# Substitutions in an antibody Fv modelled against a Methylobacterium histidine kinase

A phenylalanine at the end of a helix is the most distinctive residue of this site on a Methylobacterium histidine kinase. A short loop follows it and leads into a second helix. The binder is an antibody Fv with a heavy chain (HC) and a light chain (LC).

Target, possibly a single domain of the protein: MSNVVPLLRPRPAPDAAARATASVVSDLVTIAEQLHDIGARAAFLGRPRGETERTVQMVLDAVTSIERALDTITDGGDYTPF

Starting Fv: VH: QVQLQESGPGLVKPSETLSLTCTVSGGSISSGLNLWGWIRQPPGKGLEWIGSILGGRGIRYNPSLKSRVTISVDTSKNQFSLKMNSMTAADTAVYYCARLDPTDDDDEDGGLTFYIAYWGQGTLVTVSS VL: QSALTQPPSVSGAPGQRVAISCTGSSANIGPGTAVHWYQQLPRTAPKLLIYGSSKRPSGVPDRFSGSQSGTSASLVITGLQPEDEADYFCQSIDAVGAQIVFGTGTKVTVL

Predicted complex (target, then binder):
């Protein structure tokens, strides 16, 4: 009978960790979609052109930042055995 | 100058999806505060805005059509496209692509608004068996 | 999406003056908005006639003029010519719905 000391492998709770990751990704996607809509709506406020250009651009830049965050989370890049 | 040319089928069967593409020459879709949009006109009727893309990213749709319309852009080809699902005879119309330009800031206290500076020539889409 | 209201038709003799009204609400015609006009000759695409309520693009004759007051706009054609027989549409944005809004269209007949 072998006395196997279990190797301490990092054993995340894969279901819980995967659900937490999916929740963050889902929330970021939802926020990005809302910001797309808000950026487009801001163009229709009838505000001065210079003000509107800056507002729309800043909102769409925020979308770009969120899309980069999503790429980082979903691409991973690291392989971590167990 | 900027030119817009619609392409796609002229005949669509009921319940099928319309797919149109607008090819833009003489200007870039991805720059500036311009809208790139789709407008339709049933024969003998008025003009209806379908939707538009602002600066290649921000999309607005006509709320009455939103559930079945998708507008997309391909910046590498300088094209933008319309898909409209579940076509019926009521969707028979001339479809125009368009570039909308913002008004200038000038001495008048006007807010930014949009006008259609360039129209495509239009393509008739008939929905029939 | 609401439409801007235009009379269905107006008519005039050559050389006369005609006016086309475009009526909306404070959400689409009023402070911070402008009205644009398009001429559509038979079997052709519309073309820009007036933008920013009163500005003419290059190539549009000065007998076409536009104005805006309250929640209404007007296109005036003076010295009416036979080639002015066309459909005319106004257009604005609707700030509340964040939409492009067209008028119902006016047919101009030259008698």
């Amino acid at each position: 009978m072998s006395n196997v000391v279990p190797l301490l492998r990092p054993r995340p709770a894969p279901d819980a960790a995967a659900r937490a990751t999916a929740s963050v990704v889902s929330d970021l996607v939802t926020i990005a979609e809302q910001l797309h809509d808000i950026g487009a709506r801001a163009a229709f406020l009838g505000r001065p052109r210079g003000e509107t250009e800056r507002t729309v651009q800043m909102v769409l830049d925020a979308v770009t930042s969120i899309e980069r965050a999503l790429d980082t989370i979903t691409d991973g890049g690291d392989y971590t055995p167990f | 100058q900027v030119q817009l040319q619609e392409s796609g089928p002229g005949l669509v069967k009921p319940s099928e999806t319309l797919s149109l593409t607008c090819t833009v020459s003489g200007g870039s879709i991805s720059s500036g505060l311009n809208l790139w949009g789709w407008i339709r006109q049933p024969p003998g009727k008025g003009l209806e805005w379908i939707g538009s893309i602002l600066g290649g990213r921000g999309i607005r749709y006509n709320p009455s059509l939103k559930s079945r319309v998708t507008i997309s852009v391909d910046t590498s080809k300088n094209q933008f496209s319309l898909k409209m699902n579940s076509m019926t005879a009521a969707d028979t119309a001339v479809y125009y692509c368009a570039r909308l330009d913002p008004t200038d800031d000038d001495d008048e206290d006007g807010g930014l608004t949009f006008y259609i500076a360039y129209w495509g020539q239009g393509t008739l889409v008939t929905v029939s068996s | 999406q609401s439409a801007l209201t235009q009379p269905p038709s107006v008519s005039g003799a050559p050389g006369q003056r005609v006016a086309i009204s475009c009526t909306g609400s404070s959400a689409n015609i009023g402070p911070g908005t402008a009205v644009h006009w398009y001429q559509q000759l038979p079997r052709t695409a519309p073309k820009l006639l007036i933008y920013g309520s009163s500005k003419r693009p290059s190539g549009v004759p000065d007998r076409f003029s536009g104005s805006q007051s309250g929640t209404s706009a007007s296109l005036v054609i003076t010295g009416l010519q036979p080639e002015d027989e066309a459909d005319y549409f106004c257009q604005s944005i609707d700030a509340v719905g964040a939409q492009i809004v067209f008028g119902t269209g006016t047919k101009v007949t030259v008698l």

All structures and outcomes described here are model predictions, and none comes from an experiment. Binder residues carry HC or LC and are numbered sequentially along each chain. Residues without a prefix belong to the target.

At the start, HC L35, LC I93, LC A98 and LC I100 surround F44. CDR-H2 spans both helices, while CDR-H3 lies along the loop and around R49. Each design is built on and compared with the template, the best design up to that point.

## 1. HC R57K and HC R60M

These CDR-H2 substitutions are predicted to be tolerated, with no net change. Lysine keeps the hydrogen bonds to H36 and T64 but loses the E67 salt bridge and the packing against H36 and L60. Methionine gives up the D37 salt bridge, escapes the like charge of R41, and touches A40 and F44, while LC A98 loses F44. Gains and losses may cancel, and the template stays.

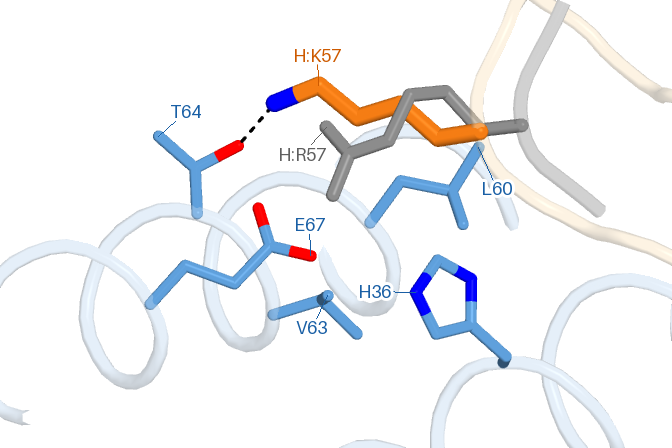
HC R57K near H36, L60, T64 and E67, with the old side chain gray, the new one orange and target residues blue. In every panel, a dashed line is a polar contact in that particular model; a bond that most other predictions lack is treated as absent in the text.

## 2. HC R60H and HC F114N

The prediction for this pair is severely damaging, and the Fv can no longer be placed reliably. Histidine is shorter than arginine and mostly uncharged, so it probably cannot replace the D37 salt bridge. In CDR-H3, polar asparagine replaces the ring that rested against A43. Either could be responsible.

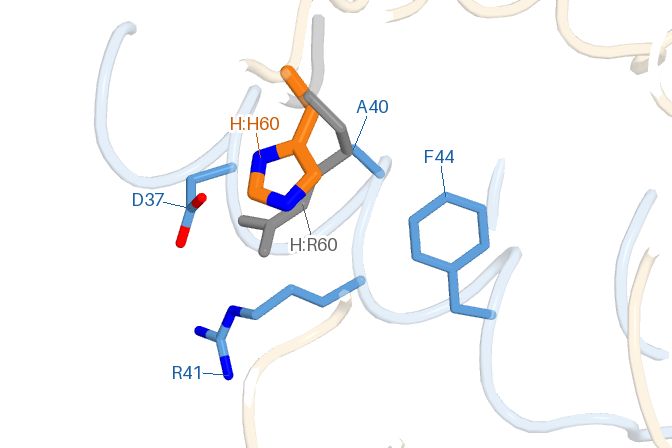
HC R60H with D37, A40, R41 and F44.

## 3. HC L112F and HC F114A

Together, these CDR-H3 substitutions are predicted to be highly damaging, leaving the binding mode uncertain. In the template, HC L112 fits against R49 and T52 and forms a backbone hydrogen bond with R47. A larger ring could disturb that fit, while alanine removes most of the side chain covering A43.

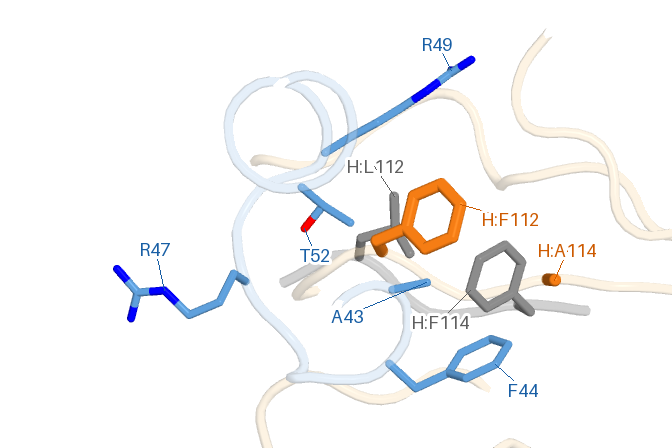
HC L112F and HC F114A with A43, F44, R47, R49 and T52.

## 4. LC A98I

On its own, LC A98I is predicted to be damaging, and no dependable pose emerges. The CDR-L3 alanine sits against R41 and F44. Its methyl group may already fill the available space, leaving no room for a branched side chain.

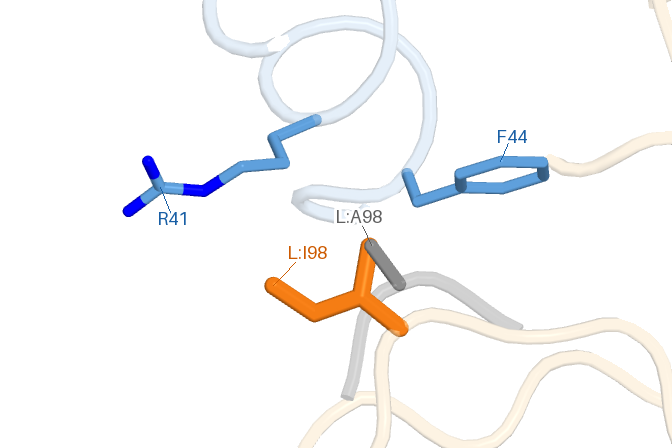
LC A98I beside R41 and F44.

## 5. HC G58L

This CDR-H2 substitution is predicted to be advantageous and becomes the template. Glycine only grazes H36 and A40, whereas leucine nestles against H36, G39, A40 and L60. HC W49 also gains contact with F44, although HC R57 stops packing against H36. The small side chains at G39 and A40 probably leave a hollow that leucine fills with nonpolar surface.

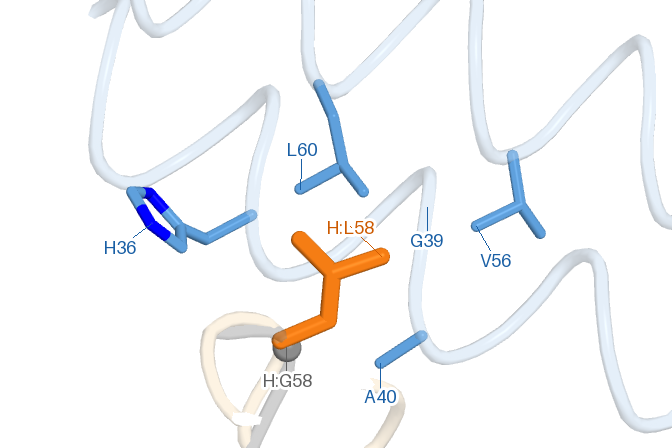
HC G58L among H36, G39, A40, V56 and L60.

## 6. HC F114P

Proline at HC 114 is predicted to be severely damaging, with no reliable placement of the Fv. The phenylalanine contacts both A43 and F44 in the current template. Its loss alone is enough to upset the model, although proline may also distort the CDR-H3 backbone.

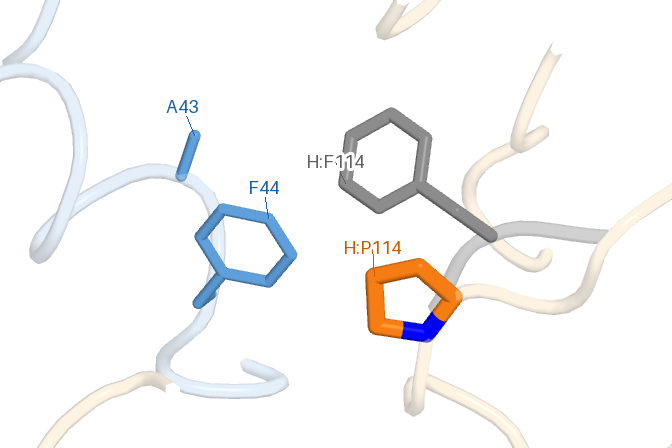
HC F114P beside A43 and F44.

## 7. HC R57T and HC F114A

A strongly damaging effect is predicted for this combination, and the pose is again uncertain. Threonine lacks the reach and charge with which arginine crosses L60 and pairs with E67. However, every design that removes HC F114 has fared this badly, so the loss cannot be assigned to HC R57T.

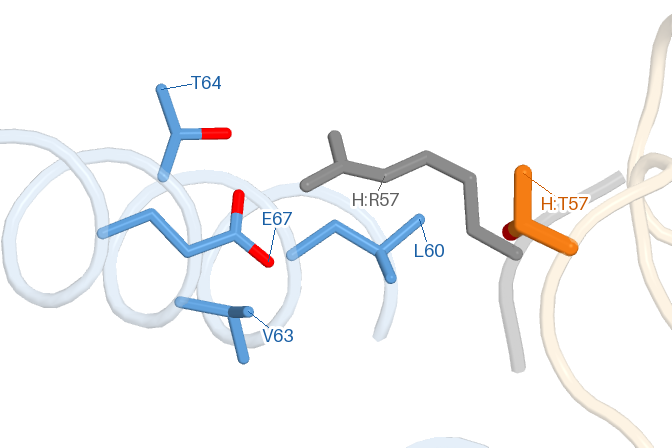
HC R57T with L60, V63, T64 and E67.

## 8. LC Q99M

LC Q99M, in CDR-L3, is predicted to be neutral and is not retained. Glutamine and methionine both only brush F44, so the extra hydrophobicity probably has little to act on. HC W49 and HC F114 lose their F44 contacts without evident cost.

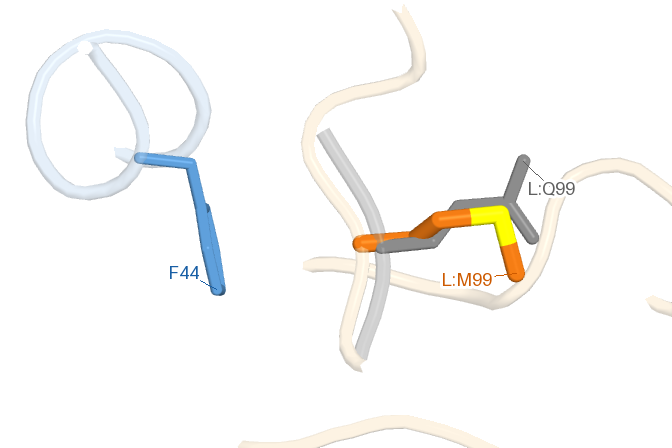
LC Q99M near F44.

## 9. HC G111P and LC Q99M

The pair is predicted to be tolerated, without improving on the template. In CDR-H3, proline skims G46 and R47 as glycine did, and now P48 too, while the methionine stays at the fringe of F44. New backbone hydrogen bonds join HC E108 to R49 and G50, and HC G110 to R49. The contacts do not explain why these bring no gain.

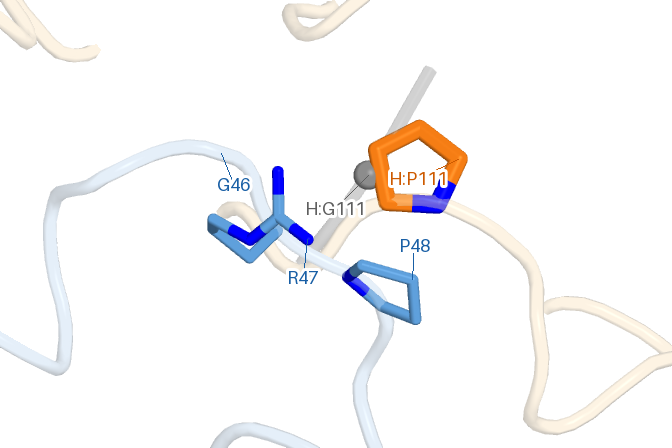
HC G111P beside G46, R47 and P48.

## 10. HC P102G and LC G32S

These substitutions are predicted to have little net effect, so the template stands. In CDR-H3, glycine trades proline's packing against R49 for a backbone hydrogen bond to it. In CDR-L1, serine firms up a faint contact with G46. HC L35 and HC W49 lose F44, and HC R60 is no longer close to R41, changes that may offset one another.

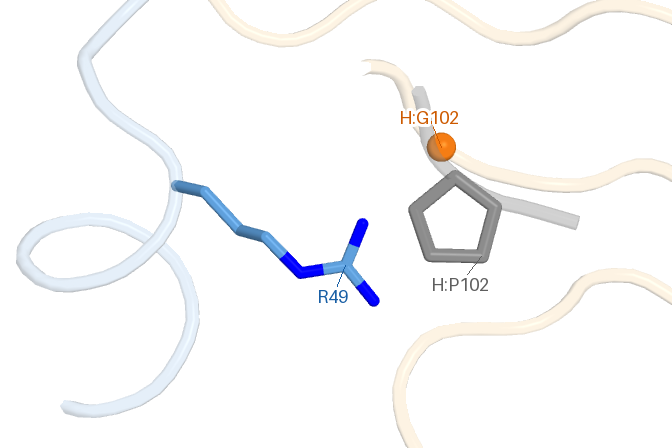
HC P102G beside R49.

## 11. HC L33N and HC R60W

This design is predicted to be highly damaging to binding, and its orientation is unresolved. Asparagine replaces the CDR-H1 leucine that lies against R49 and E53. Tryptophan removes the D37 salt bridge and puts a rigid ring beside R41 and F44. Since methionine was tolerated there in design 1, bulk or the HC L33N substitution is a likelier cause than lost charge alone.

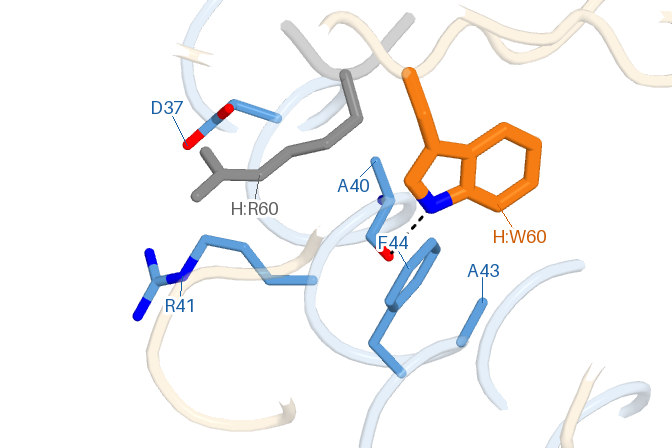
HC R60W with D37, A40, R41, A43 and F44.

## 12. LC T33L and LC Q99M

The combination is predicted to be advantageous, and both substitutions enter the template. The CDR-L1 threonine has no stable target contact, whereas leucine just reaches G46. The methionine remains marginal to F44, and HC W49 loses its contact there. LC Q99M alone was neutral, which points to LC T33L or the pairing, but such light contacts do not explain the gain.

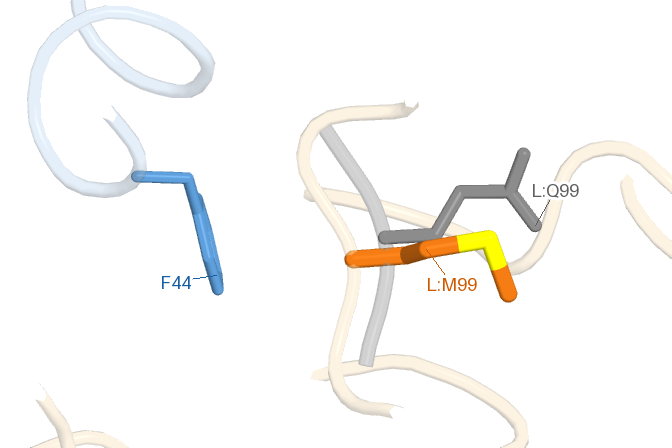
LC Q99M near F44.

## 13. HC L33R and HC G111W

A damaging outcome is predicted for these substitutions. Arginine turns leucine's packing against E53 into a salt bridge but brings a positive charge close to R49. Tryptophan lies against G46, R47 and P48, which glycine hardly reaches. Charge repulsion or strain from replacing a flexible glycine with a large ring may outweigh the added contacts.

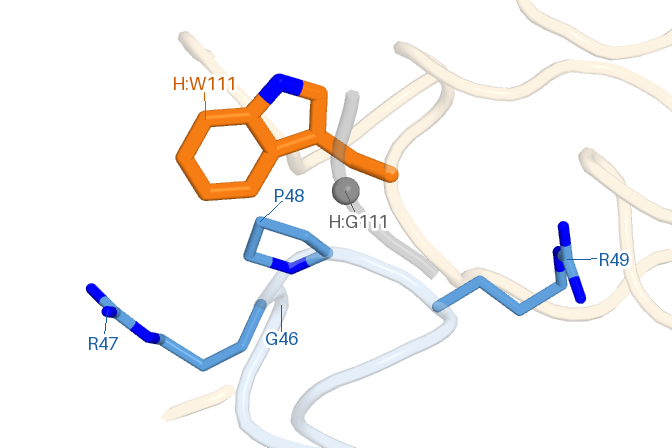
HC G111W with G46, R47, P48 and R49.

## 14. HC G55N and LC A95T

This pair is predicted to be advantageous and is carried forward. In CDR-H2, asparagine reaches L60 from a position that had no lasting contact. In CDR-L3, threonine keeps alanine's contact with L45. Both may add modest packing at the edges of the site, but neither is tested alone.

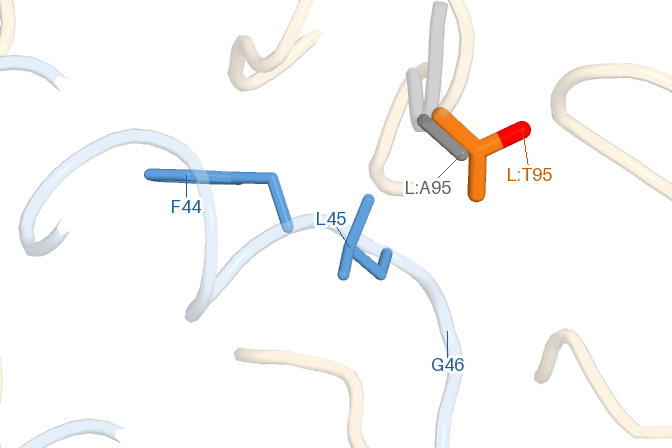
LC A95T with F44, L45 and G46.

## 15. HC L33F and HC G111P

Both together are predicted to be tolerated, with no gain over the template. Phenylalanine keeps the E53 contact but loses R49, while proline settles against G46 in place of glycine's glancing contacts with G46, R47 and P48. HC N55 loses L60 without a net penalty, suggesting that this contact is not essential.

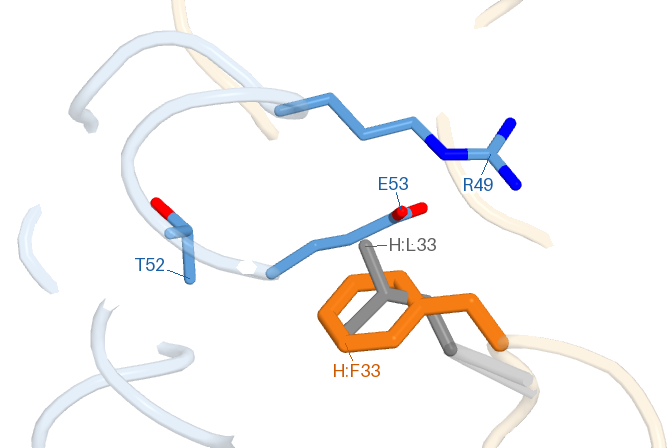
HC L33F with R49, T52 and E53.

## 16. HC I59P

The predicted effect of HC I59P is neutral, and it is not adopted. Isoleucine and proline both make only slight contact with A40, so this CDR-H2 side chain probably contributes little directly. Elsewhere, HC L33 loses contact with R49.

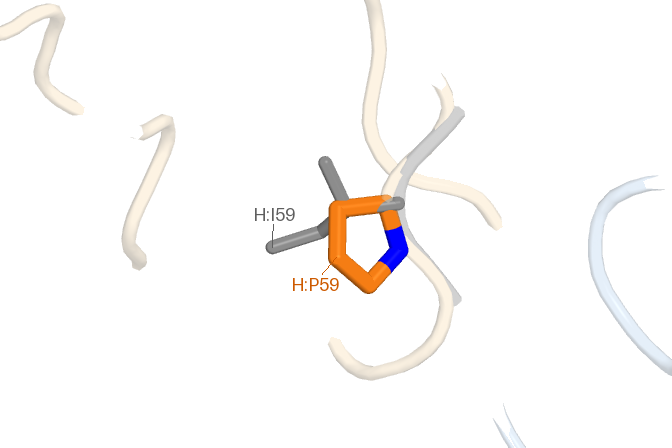
HC I59P, with no target residue close enough to be drawn.

## 17. HC L33F

Tested alone, HC L33F is predicted to be tolerated, leaving the template unchanged. The ring keeps E53 and exchanges R49 for V56, while HC N55 again loses L60. The position appears to accept either nonpolar side chain.

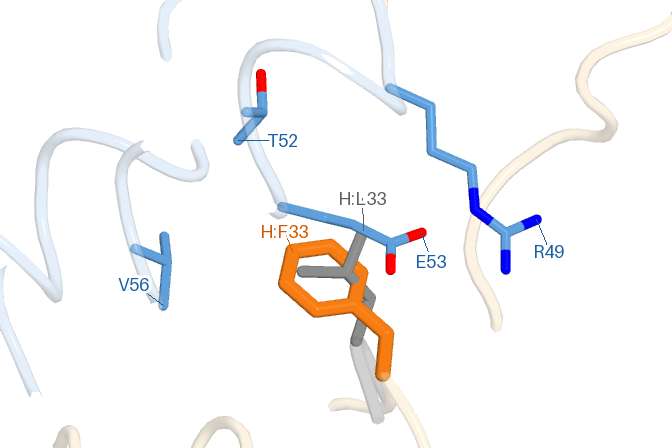
HC L33F with R49, T52, E53 and V56.

## 18. LC G30R

This CDR-L1 substitution is predicted to make no appreciable difference and is not kept. Glycine has no persistent contact, and arginine only grazes L45, a nonpolar residue that offers its charge no partner.

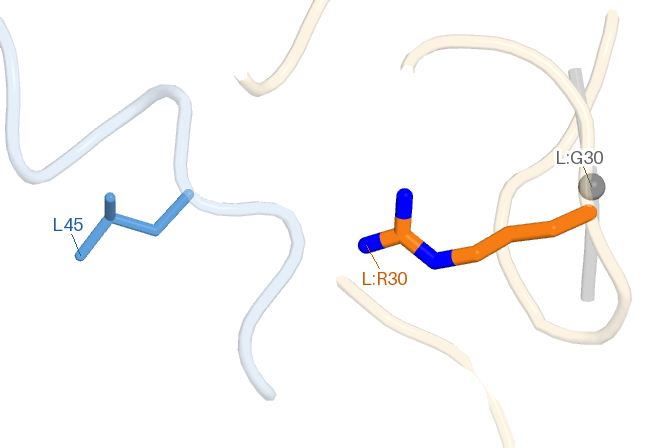
LC G30R near L45.

## The resulting design and what the target favors

Design 14 is the best overall: VH: QVQLQESGPGLVKPSETLSLTCTVSGGSISSGLNLWGWIRQPPGKGLEWIGSILNGRLIRYNPSLKSRVTISVDTSKNQFSLKMNSMTAADTAVYYCARLDPTDDDDEDGGLTFYIAYWGQGTLVTVSS VL: QSALTQPPSVSGAPGQRVAISCTGSSANIGPGLAVHWYQQLPRTAPKLLIYGSSKRPSGVPDRFSGSQSGTSASLVITGLQPEDEADYFCQSIDTVGAMIVFGTGTKVTVL

It carries HC G55N, HC G58L, LC T33L, LC A95T and LC Q99M. It is predicted to be strongly advantageous relative to the starting Fv, with moderate confidence in the modelled interface.

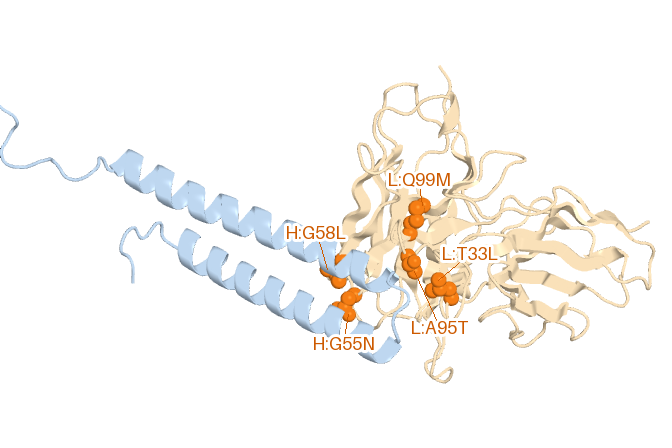
The whole final complex, with the target pale blue, the binder pale orange and side chains that differ from the start as orange spheres.

The predictions favor a nonpolar surround for F44, supplied by HC L35, LC I93, LC I100 and a small residue at LC 98. They also favor phenylalanine at HC 114 over A43, and leucine at HC 58 against H36, G39, A40 and L60. HC G58L is the only substitution predicted to help when made alone.

Around this core, HC L54 covers V56, and HC L112 lies against R49 and T52 while bonding to the R47 backbone. HC R57 and HC R60 pair with E67 and D37, although lysine and methionine together substitute for them, so long, flexible side chains may matter more than the salt bridges. HC 33 accepts leucine or phenylalanine beside E53.

The predictions argue against replacing HC F114 or enlarging LC A98 to isoleucine. Less certainly, because these appear only in pairs, they disfavor polar or positive residues at HC 33, a short side chain at HC 57, and rings at HC 60 or HC 112, as well as tryptophan at HC 111. Added hydrogen bonds and salt bridges do not by themselves ensure a predicted gain, and the clearest benefit comes from filling space on the helix face with a nonpolar side chain.